Target, a DsrE family protein from Bacillota: MEKSNRLYILWTNADILTADKMVMMYATNSMLNQWWEEVTVIIWGATAKLVAENDLIQTKIKIAQHAGVHFSACKACVDQLGVTDKIAELGIEVMYWGEGLTNLL

Starting design, an 88-residue minibinder: SYRSEFTRLAKQIVASDDVGERARLAQEFYDVLSDFIEEKVESEAETIALYEMGERLVALAASDDEKDKKTAKRIVKTLLKFLLELIQ

Here is the predicted structure of the unmutated complex.
């Protein structure tokens, strides 16, 4: 199988330090330094609530998007948590990831 | 205007081939950025993120390393897009 230059980050931990210092920092730096050709961050579970409610995380997402990071949120998660409109306002793709994640693994 | 100053400086940084010139331009960009933050930015989150990016721009723009040069140019492009969104 040909090696992919695409990184997918499954973001499931809603801890703010992990989100800021591990997920956002690595995703953004990966694009700025071209460590990966493409980076997609998948917002899963309780992380969707953090994204909808936290101003610093939202700001970091906007900057990451301008650096070229793609964000996608699990539709079932955002609908169940009632944050679909806020997630969409941030320019974040919303889709069903059950089959999609299975295909990546 | 802030829009025109950021745009002009970012274009000059991206086009620069000399590290001395790039470092000077990046410092000038940072000085304008600091003025903009002090005058126009009310969000703590935006202030933190803008200073983080600006400081990193200045540090990398002063490097002779080819990778640092390319990263500095990507940083200033990213920073410009974000700033223009804030300014509307």
């Amino acid at each position: 199988m040909e090696k992919s230059n695409r990184l997918y980050i499954l973001w499931t931990n809603a801890d703010i330090l992990t989100a800021d210092k591990m997920v956002m920092m690595y995703a953004t730096n990966s694009m700025l330094n071209q460590w990966w050709e493409e980076v997609t961050v998948i917002i899963w579970g309780a992380t969707a609530k953090l994204v909808a409610e936290n101003d610093l995380i939202q700001t970091k997402i906007k900057i990451a998007q301008h650096a070229g990071v793609h964000f996608s949120a699990c539709k079932a998660c955002v609908d169940q948590l009632g944050v679909t409109d806020k997630i969409a306002e941030l320019g974040i793709e919303v889709m069903y990831w059950g089959e999609g994640l299975t295909n990546l693994l | 205007s802030y829009r025109s100053e950021f745009t002009r400086l970012a274009k000059q940084i991206v086009a620069s081939d000399d590290v001395g010139e790039r470092a000077r331009l990046a410092q000038e960009f940072y000085d304008v950025l600091s003025d903009f933050i002090e005058e126009k930015v009310e969000s703590e989150a935006e202030t933190i993120a803008l200073y983080e990016m600006g400081e990193r721009l200045v540090a990398l723009a002063a490097s002779d390393d080819e990778k640092d040069k390319k990263t500095a140019k990507r940083i200033v492009k990213t920073l410009l897009k974000f700033l223009l969104e804030l300014i509307q």

The site was a largely helical surface of the target, where the nonpolar L32, L56 and I63 lay among polar and charged residues. From the binder's helix 3, A45 packed against target D55 and L56, E52 formed a salt bridge with target K60, and M53 rested on target I63. From helix 4, T71, R74 and I75 gathered around target L32, while T78, K81, F82 and E85 met target H66 and its neighbors.

All structures and outcomes here were computed, and none was confirmed by experiment. Each round mutated the best design so far, called the incumbent, and was judged against it.

## Round 1

A49->D + E85->Y was computed to be strongly unfavorable. Binder A49 had only grazed target T59, K60 and I63, and binder E85 had hydrogen-bonded to target H66. The variant could not be placed reliably, so its contacts were unknown. A carboxylate close to target I63 may have been costly to bury, or the tyrosine may have fitted poorly. The starting design remained the incumbent.

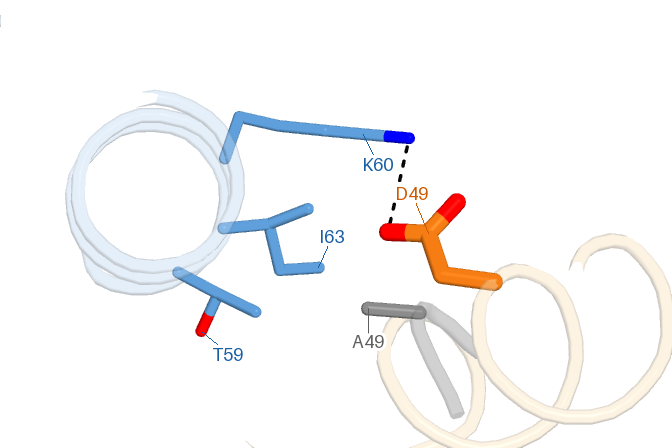
A49->D near target T59, K60 and I63, with the old side chain in gray, the new one in orange and target residues in blue. Throughout, dashed lines are the polar contacts of just the one model drawn; only those that persist from model to model count as bonds in the text.

## Round 2

With A45->G + E52->Y, computed binding went down sharply, and the pair was discarded. Binder A45 had packed against target D55 and L56, whereas glycine merely brushed target L56 and T59. Tyrosine at binder position 52 lay against target M25 and gave up the salt bridge to target K60. Losing either the methyl group or the charge pair could explain the decline, as could glycine's tendency to destabilize helices.

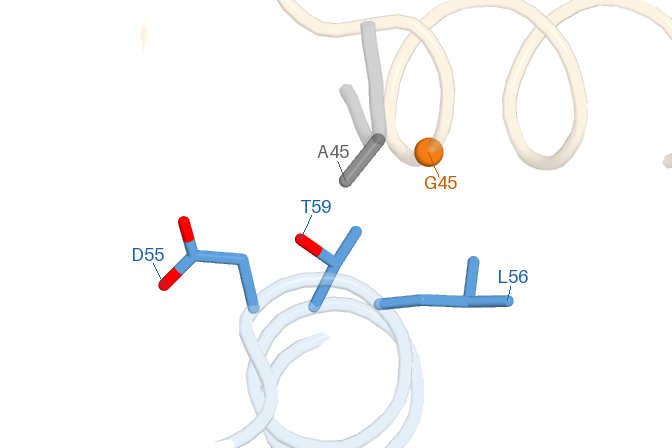
A45->G beside target D55, L56 and T59.

## Round 3

T78->A + F82->W greatly reduced predicted binding and was rejected. On helix 4, binder T78 had packed against target H66 and A67, and binder F82 against target K62, I63 and H66. No dependable pose emerged for the variant. Shrinking one side chain while enlarging another a turn away may have spoiled their joint fit.

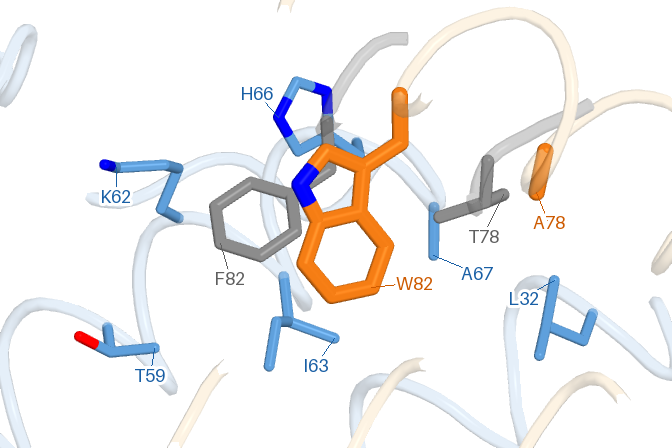
T78->A + F82->W with target L32, T59, K62, I63, H66 and A67.

## Round 4

After T71->L + R74->N, predicted binding was essentially unchanged, and the incumbent stayed. Leucine at binder position 71 packed against target L32 and N33 but lacked threonine's hydrogen bond to N33. Asparagine at position 74 preserved arginine's packing and backbone hydrogen bond with target L32, although it no longer reached target Q34. Binder I75 also lost its packing on target L32. The lost contacts thus appeared dispensable or replaceable.

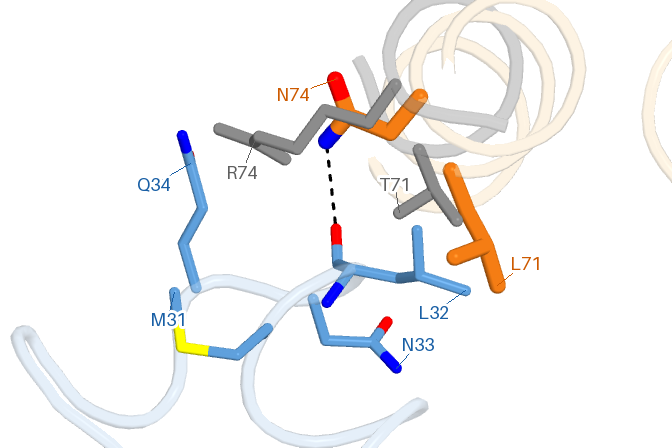
T71->L + R74->N near target M31, L32, N33 and Q34.

## Round 5

Predicted affinity increased with L50->A + R56->S, and this variant became the incumbent. Binder position 50, in helix 3, had no consistent target contact before or after. Binder R56 had hydrogen-bonded to target N29, and serine made no lasting contact in its place. Binder F82 also stopped packing against target K62 and H66, and now lay on T59 and I63. These contacts did not explain the gain, though smaller side chains might have let the helices settle differently.

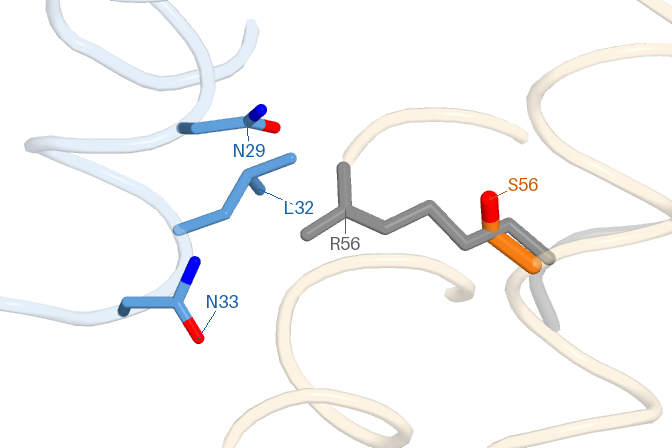
R56->S with target N29, L32 and N33.

## Round 6

E46->Q + R74->A decreased predicted affinity and was not kept. Binder position 46 skimmed target T59 both before and after losing its charge. Alanine at position 74 still packed on target L32, but the hydrogen bond to that residue's backbone and the contact with target Q34 disappeared. Binder K70 gained a hydrogen bond to target Q34, while binder I75 lost its packing on target L32. Since asparagine had kept the backbone bond in round 4 at no evident cost, that bond may have mattered, although E46->Q could also have been responsible.

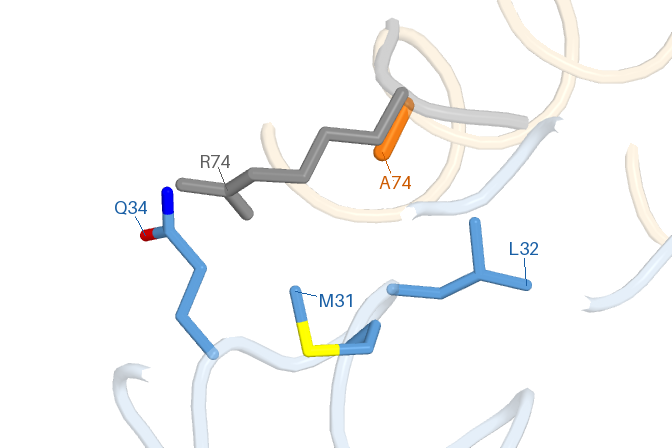
R74->A beside target M31, L32 and Q34.

## Round 7

Computed binding fell steeply with E46->A + A49->N, so the incumbent was retained. Binder position 46 stayed at the fringe of target T59. Asparagine at position 49 went beyond alanine's light touch, packing against target T59, K60 and I63 and hydrogen-bonding to K60, and binder A45 gained packing on target T59. Added contacts were therefore no guarantee of a gain. Partly burying a polar amide may have cost more than it returned, or binder E46 may have had a role that its contacts did not reveal.

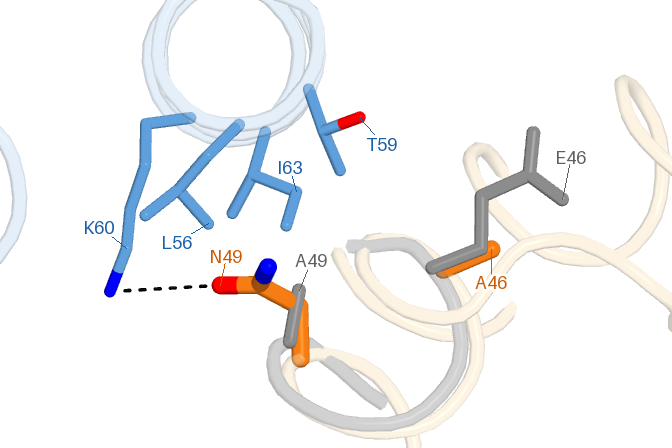
E46->A + A49->N with target L56, T59, K60 and I63.

## Round 8

I75->M + F82->M was computed to be highly unfavorable and was dropped. Binder I75 had packed against target L32, which methionine hardly reached. At binder position 82, methionine kept the contact with target I63 but lost the one with T59. Both positions stayed nonpolar, which suggested that shape mattered too: a flexible chain may have been a poor substitute for a flat, rigid ring.

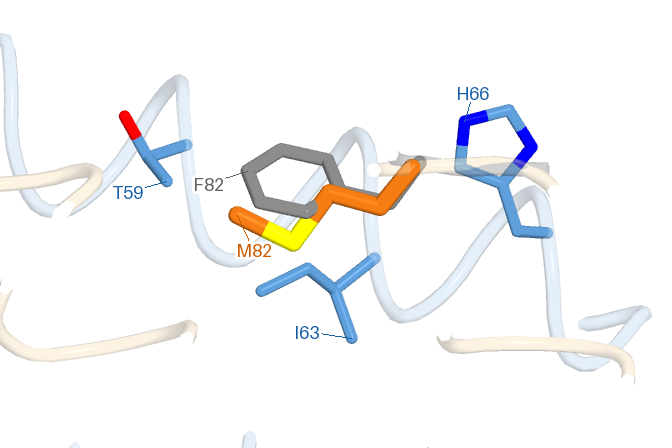
F82->M near target T59, I63 and H66.

## Round 9

Predicted binding was improved by I75->T + E85->D, and both mutations were carried forward in a new incumbent. Threonine at binder position 75 had only a glancing contact with target L32. Aspartate at position 85 kept the hydrogen bond to target H66 without the packing that glutamate had provided. Meanwhile, binder A49 came to pack against target K60. The smaller side chains may have allowed closer seating of the binder, but neither mutation could be credited alone.

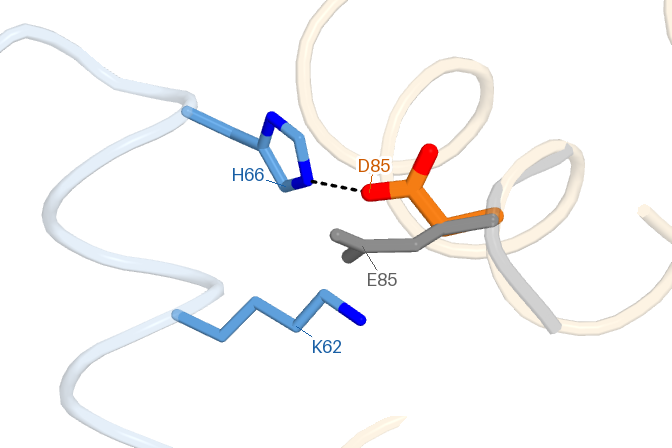
E85->D beside target K62 and H66.

## Round 10

Y2->F + K70->Q left predicted affinity about the same and was not adopted. Neither binder position, 2 in helix 1 or 70 in helix 4, made a persistent target contact in either form. Removing a hydroxyl and a positive charge there apparently mattered little.

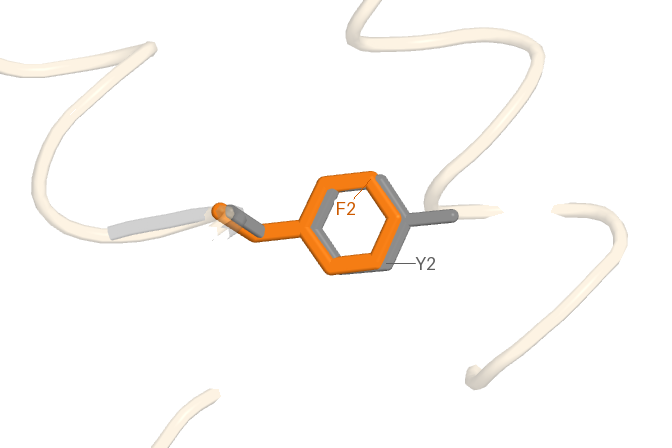
Y2->F, with no target residue near enough to be drawn.

## Round 11

For E52->T + K81->L, predicted affinity decreased markedly, and the incumbent stood. By this stage binder E52 formed salt bridges with both target K21 and K60, and binder K81 packed against target H66. The variant's position on the target was uncertain. Threonine, short and neutral, could not have paired with the lysines as glutamate did. As in round 2, losing the charge was a plausible cause, though the accompanying mutation could have contributed.

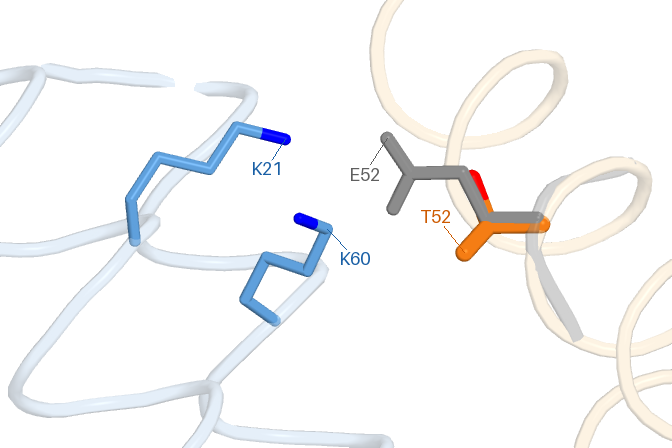
E52->T with target K21 and K60, the variant laid onto the earlier design's pose.

## Round 12

E46->G + F82->E sent computed binding far down and was set aside. Binder E46 had lightly touched target T59, and binder F82 had covered target T59 and I63. The prediction yielded no trustworthy arrangement of the complex. A carboxylate would be expected to suit that largely nonpolar patch poorly, and glycine may also have weakened helix 3.

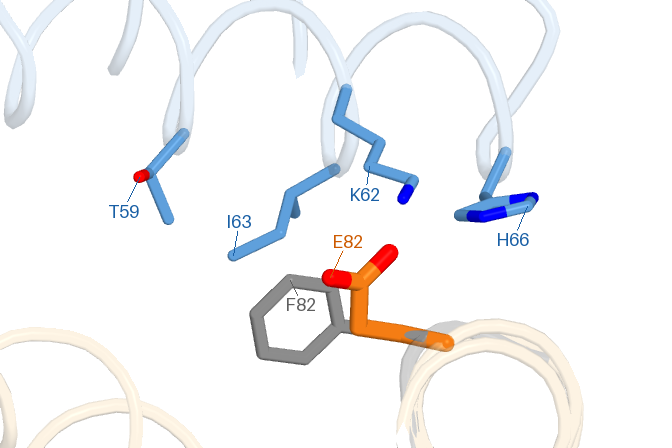
F82->E with target T59, K62, I63 and H66, the variant laid onto the earlier design's pose.

## Round 13

F36->Y + K40->E was computed to be roughly neutral, leaving the incumbent in place. Both residues belonged to the binder's helix 2 and had no regular contact with the target before or after. That probably explained why even a charge reversal was tolerated.

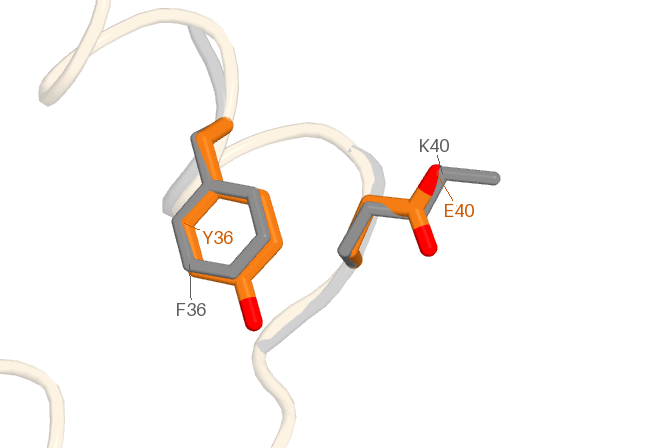
F36->Y + K40->E, with no target residue within drawing range.

## Round 14

Predicted binding was severely reduced by T78->N + F82->H, and the variant was rejected. The binder shifted on the target. Binder T78 had packed against target H66 and A67, but asparagine held no stable contact. Histidine at position 82 left target T59 and I63 and only grazed N33, and binder A49 lost its packing on target K60. More polar side chains at these positions seemed unable to hold helix 4 in place.

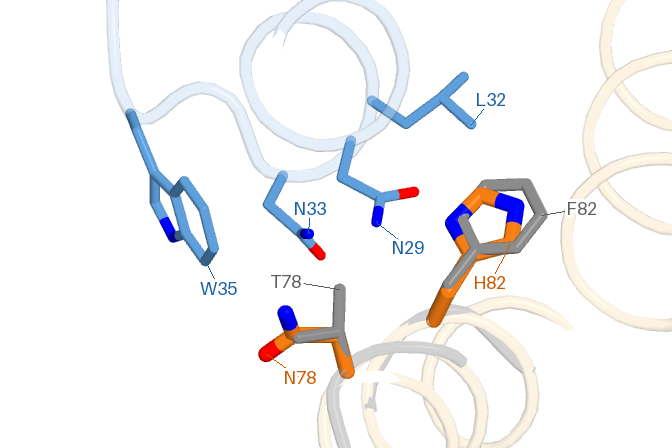
T78->N + F82->H with target N29, L32, N33 and W35, the old binder laid onto the new pose.

## Round 15

With A49->V + K81->G, computed binding hardly moved, and the incumbent was kept. Valine extended the packing of binder position 49 from target K60 to T59 and I63. Glycine at position 81 replaced lysine's packing on target H66 with a backbone hydrogen bond. Binder A45 gained contact with target T59, and binder T78 with target L32 and I63, but binder E52 lost its salt bridge to target K21. Gains and losses may have canceled. Set beside rounds 1 and 7, this suggested that position 49 accepted nonpolar bulk more readily than polar bulk.

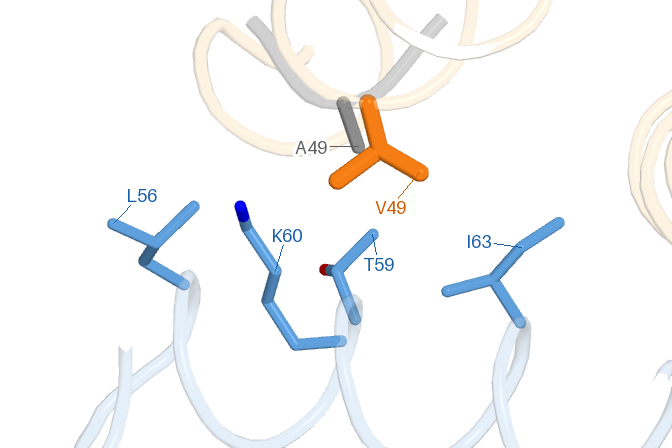
A49->V near target L56, T59, K60 and I63.

## Round 16

T71->V + D85->E made no appreciable difference to predicted affinity and was not carried forward. Valine at binder position 71, like leucine earlier, packed on target L32 and N33 without threonine's hydrogen bond. Glutamate at position 85 maintained the bond to target H66, while binder A49 lost its packing on target K60. Either acidic residue appeared adequate at position 85.

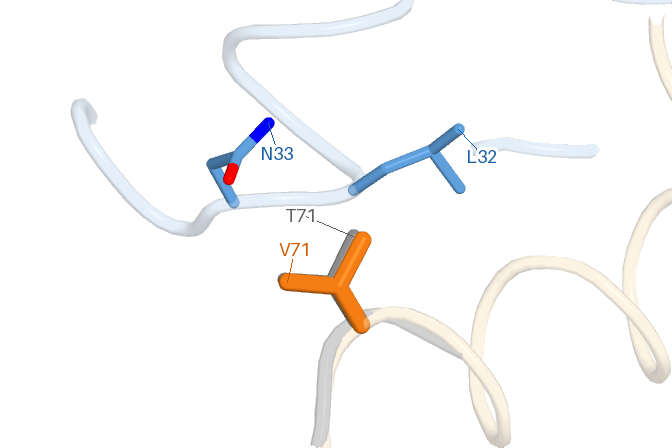
T71->V beside target L32 and N33.

## Round 17

A45->R + T75->L was computed to be very unfavorable and was discarded. Arginine at binder position 45 packed against target D55 and L56 as alanine had, with no salt bridge to D55. Leucine at position 75, like threonine, scarcely met target L32. Elsewhere, binder A49 lost its packing on target K60, and binder E52 its salt bridge to target K21. The larger side chains may have disturbed the seating of helix 3.

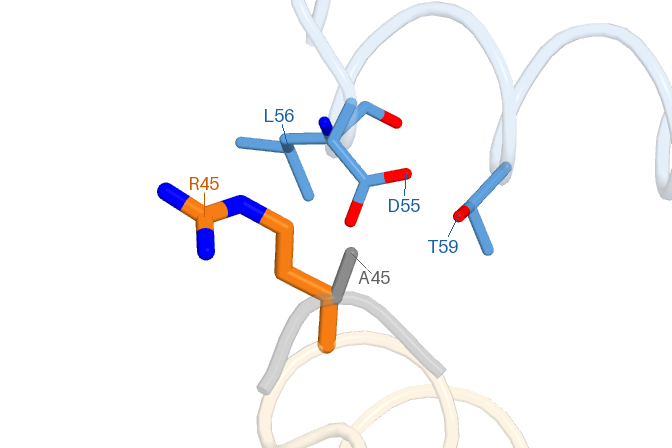
A45->R with target D55, L56 and T59.

## The resulting design

The best design was the incumbent from round 9, carrying L50->A + R56->S + I75->T + E85->D. Its interface was modelled with confidence, and its predicted binding was improved over the start.

Final sequence: SYRSEFTRLAKQIVASDDVGERARLAQEFYDVLSDFIEEKVESEAETIAAYEMGESLVALAASDDEKDKKTAKRTVKTLLKFLLDLIQ

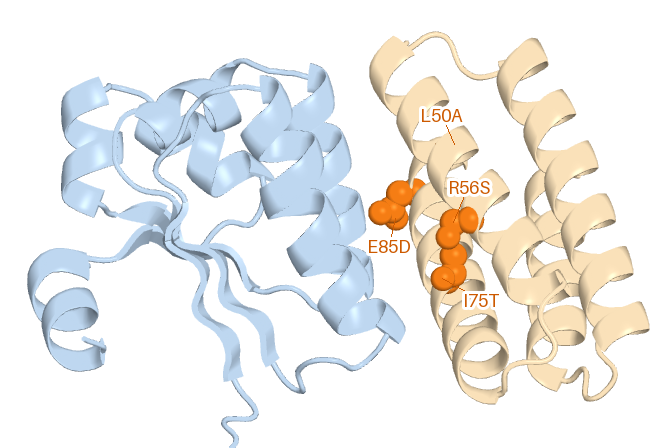
The final complex, with the target in pale blue, the binder in pale orange and side chains that differ from the start as orange spheres.

Because mutations came in pairs, preferences at single positions remained inferences. On binder helix 3, the predictions favored alanine at 45 against target D55 and L56, a small nonpolar residue at 49 by target K60, and glutamate at 52 facing target K21 and K60. Binder M53, on target I63, was never varied. The smaller A50 and S56 were favored together.

On helix 4, the predictions favored phenylalanine at 82 over target T59 and I63, threonine at 78 against target H66 and A67, and an acidic residue at 85 to hydrogen-bond with H66. Around target L32, they favored threonine at 75 and a side chain at 74 able to donate a hydrogen bond to the target backbone, while position 71 accepted threonine, valine or leucine.

The changes to avoid, all seen in variants with reduced predicted binding, were glycine or arginine at binder position 45, aspartate or asparagine at 49, methionine or leucine at 75, and replacement of E46, E52, T78 or F82.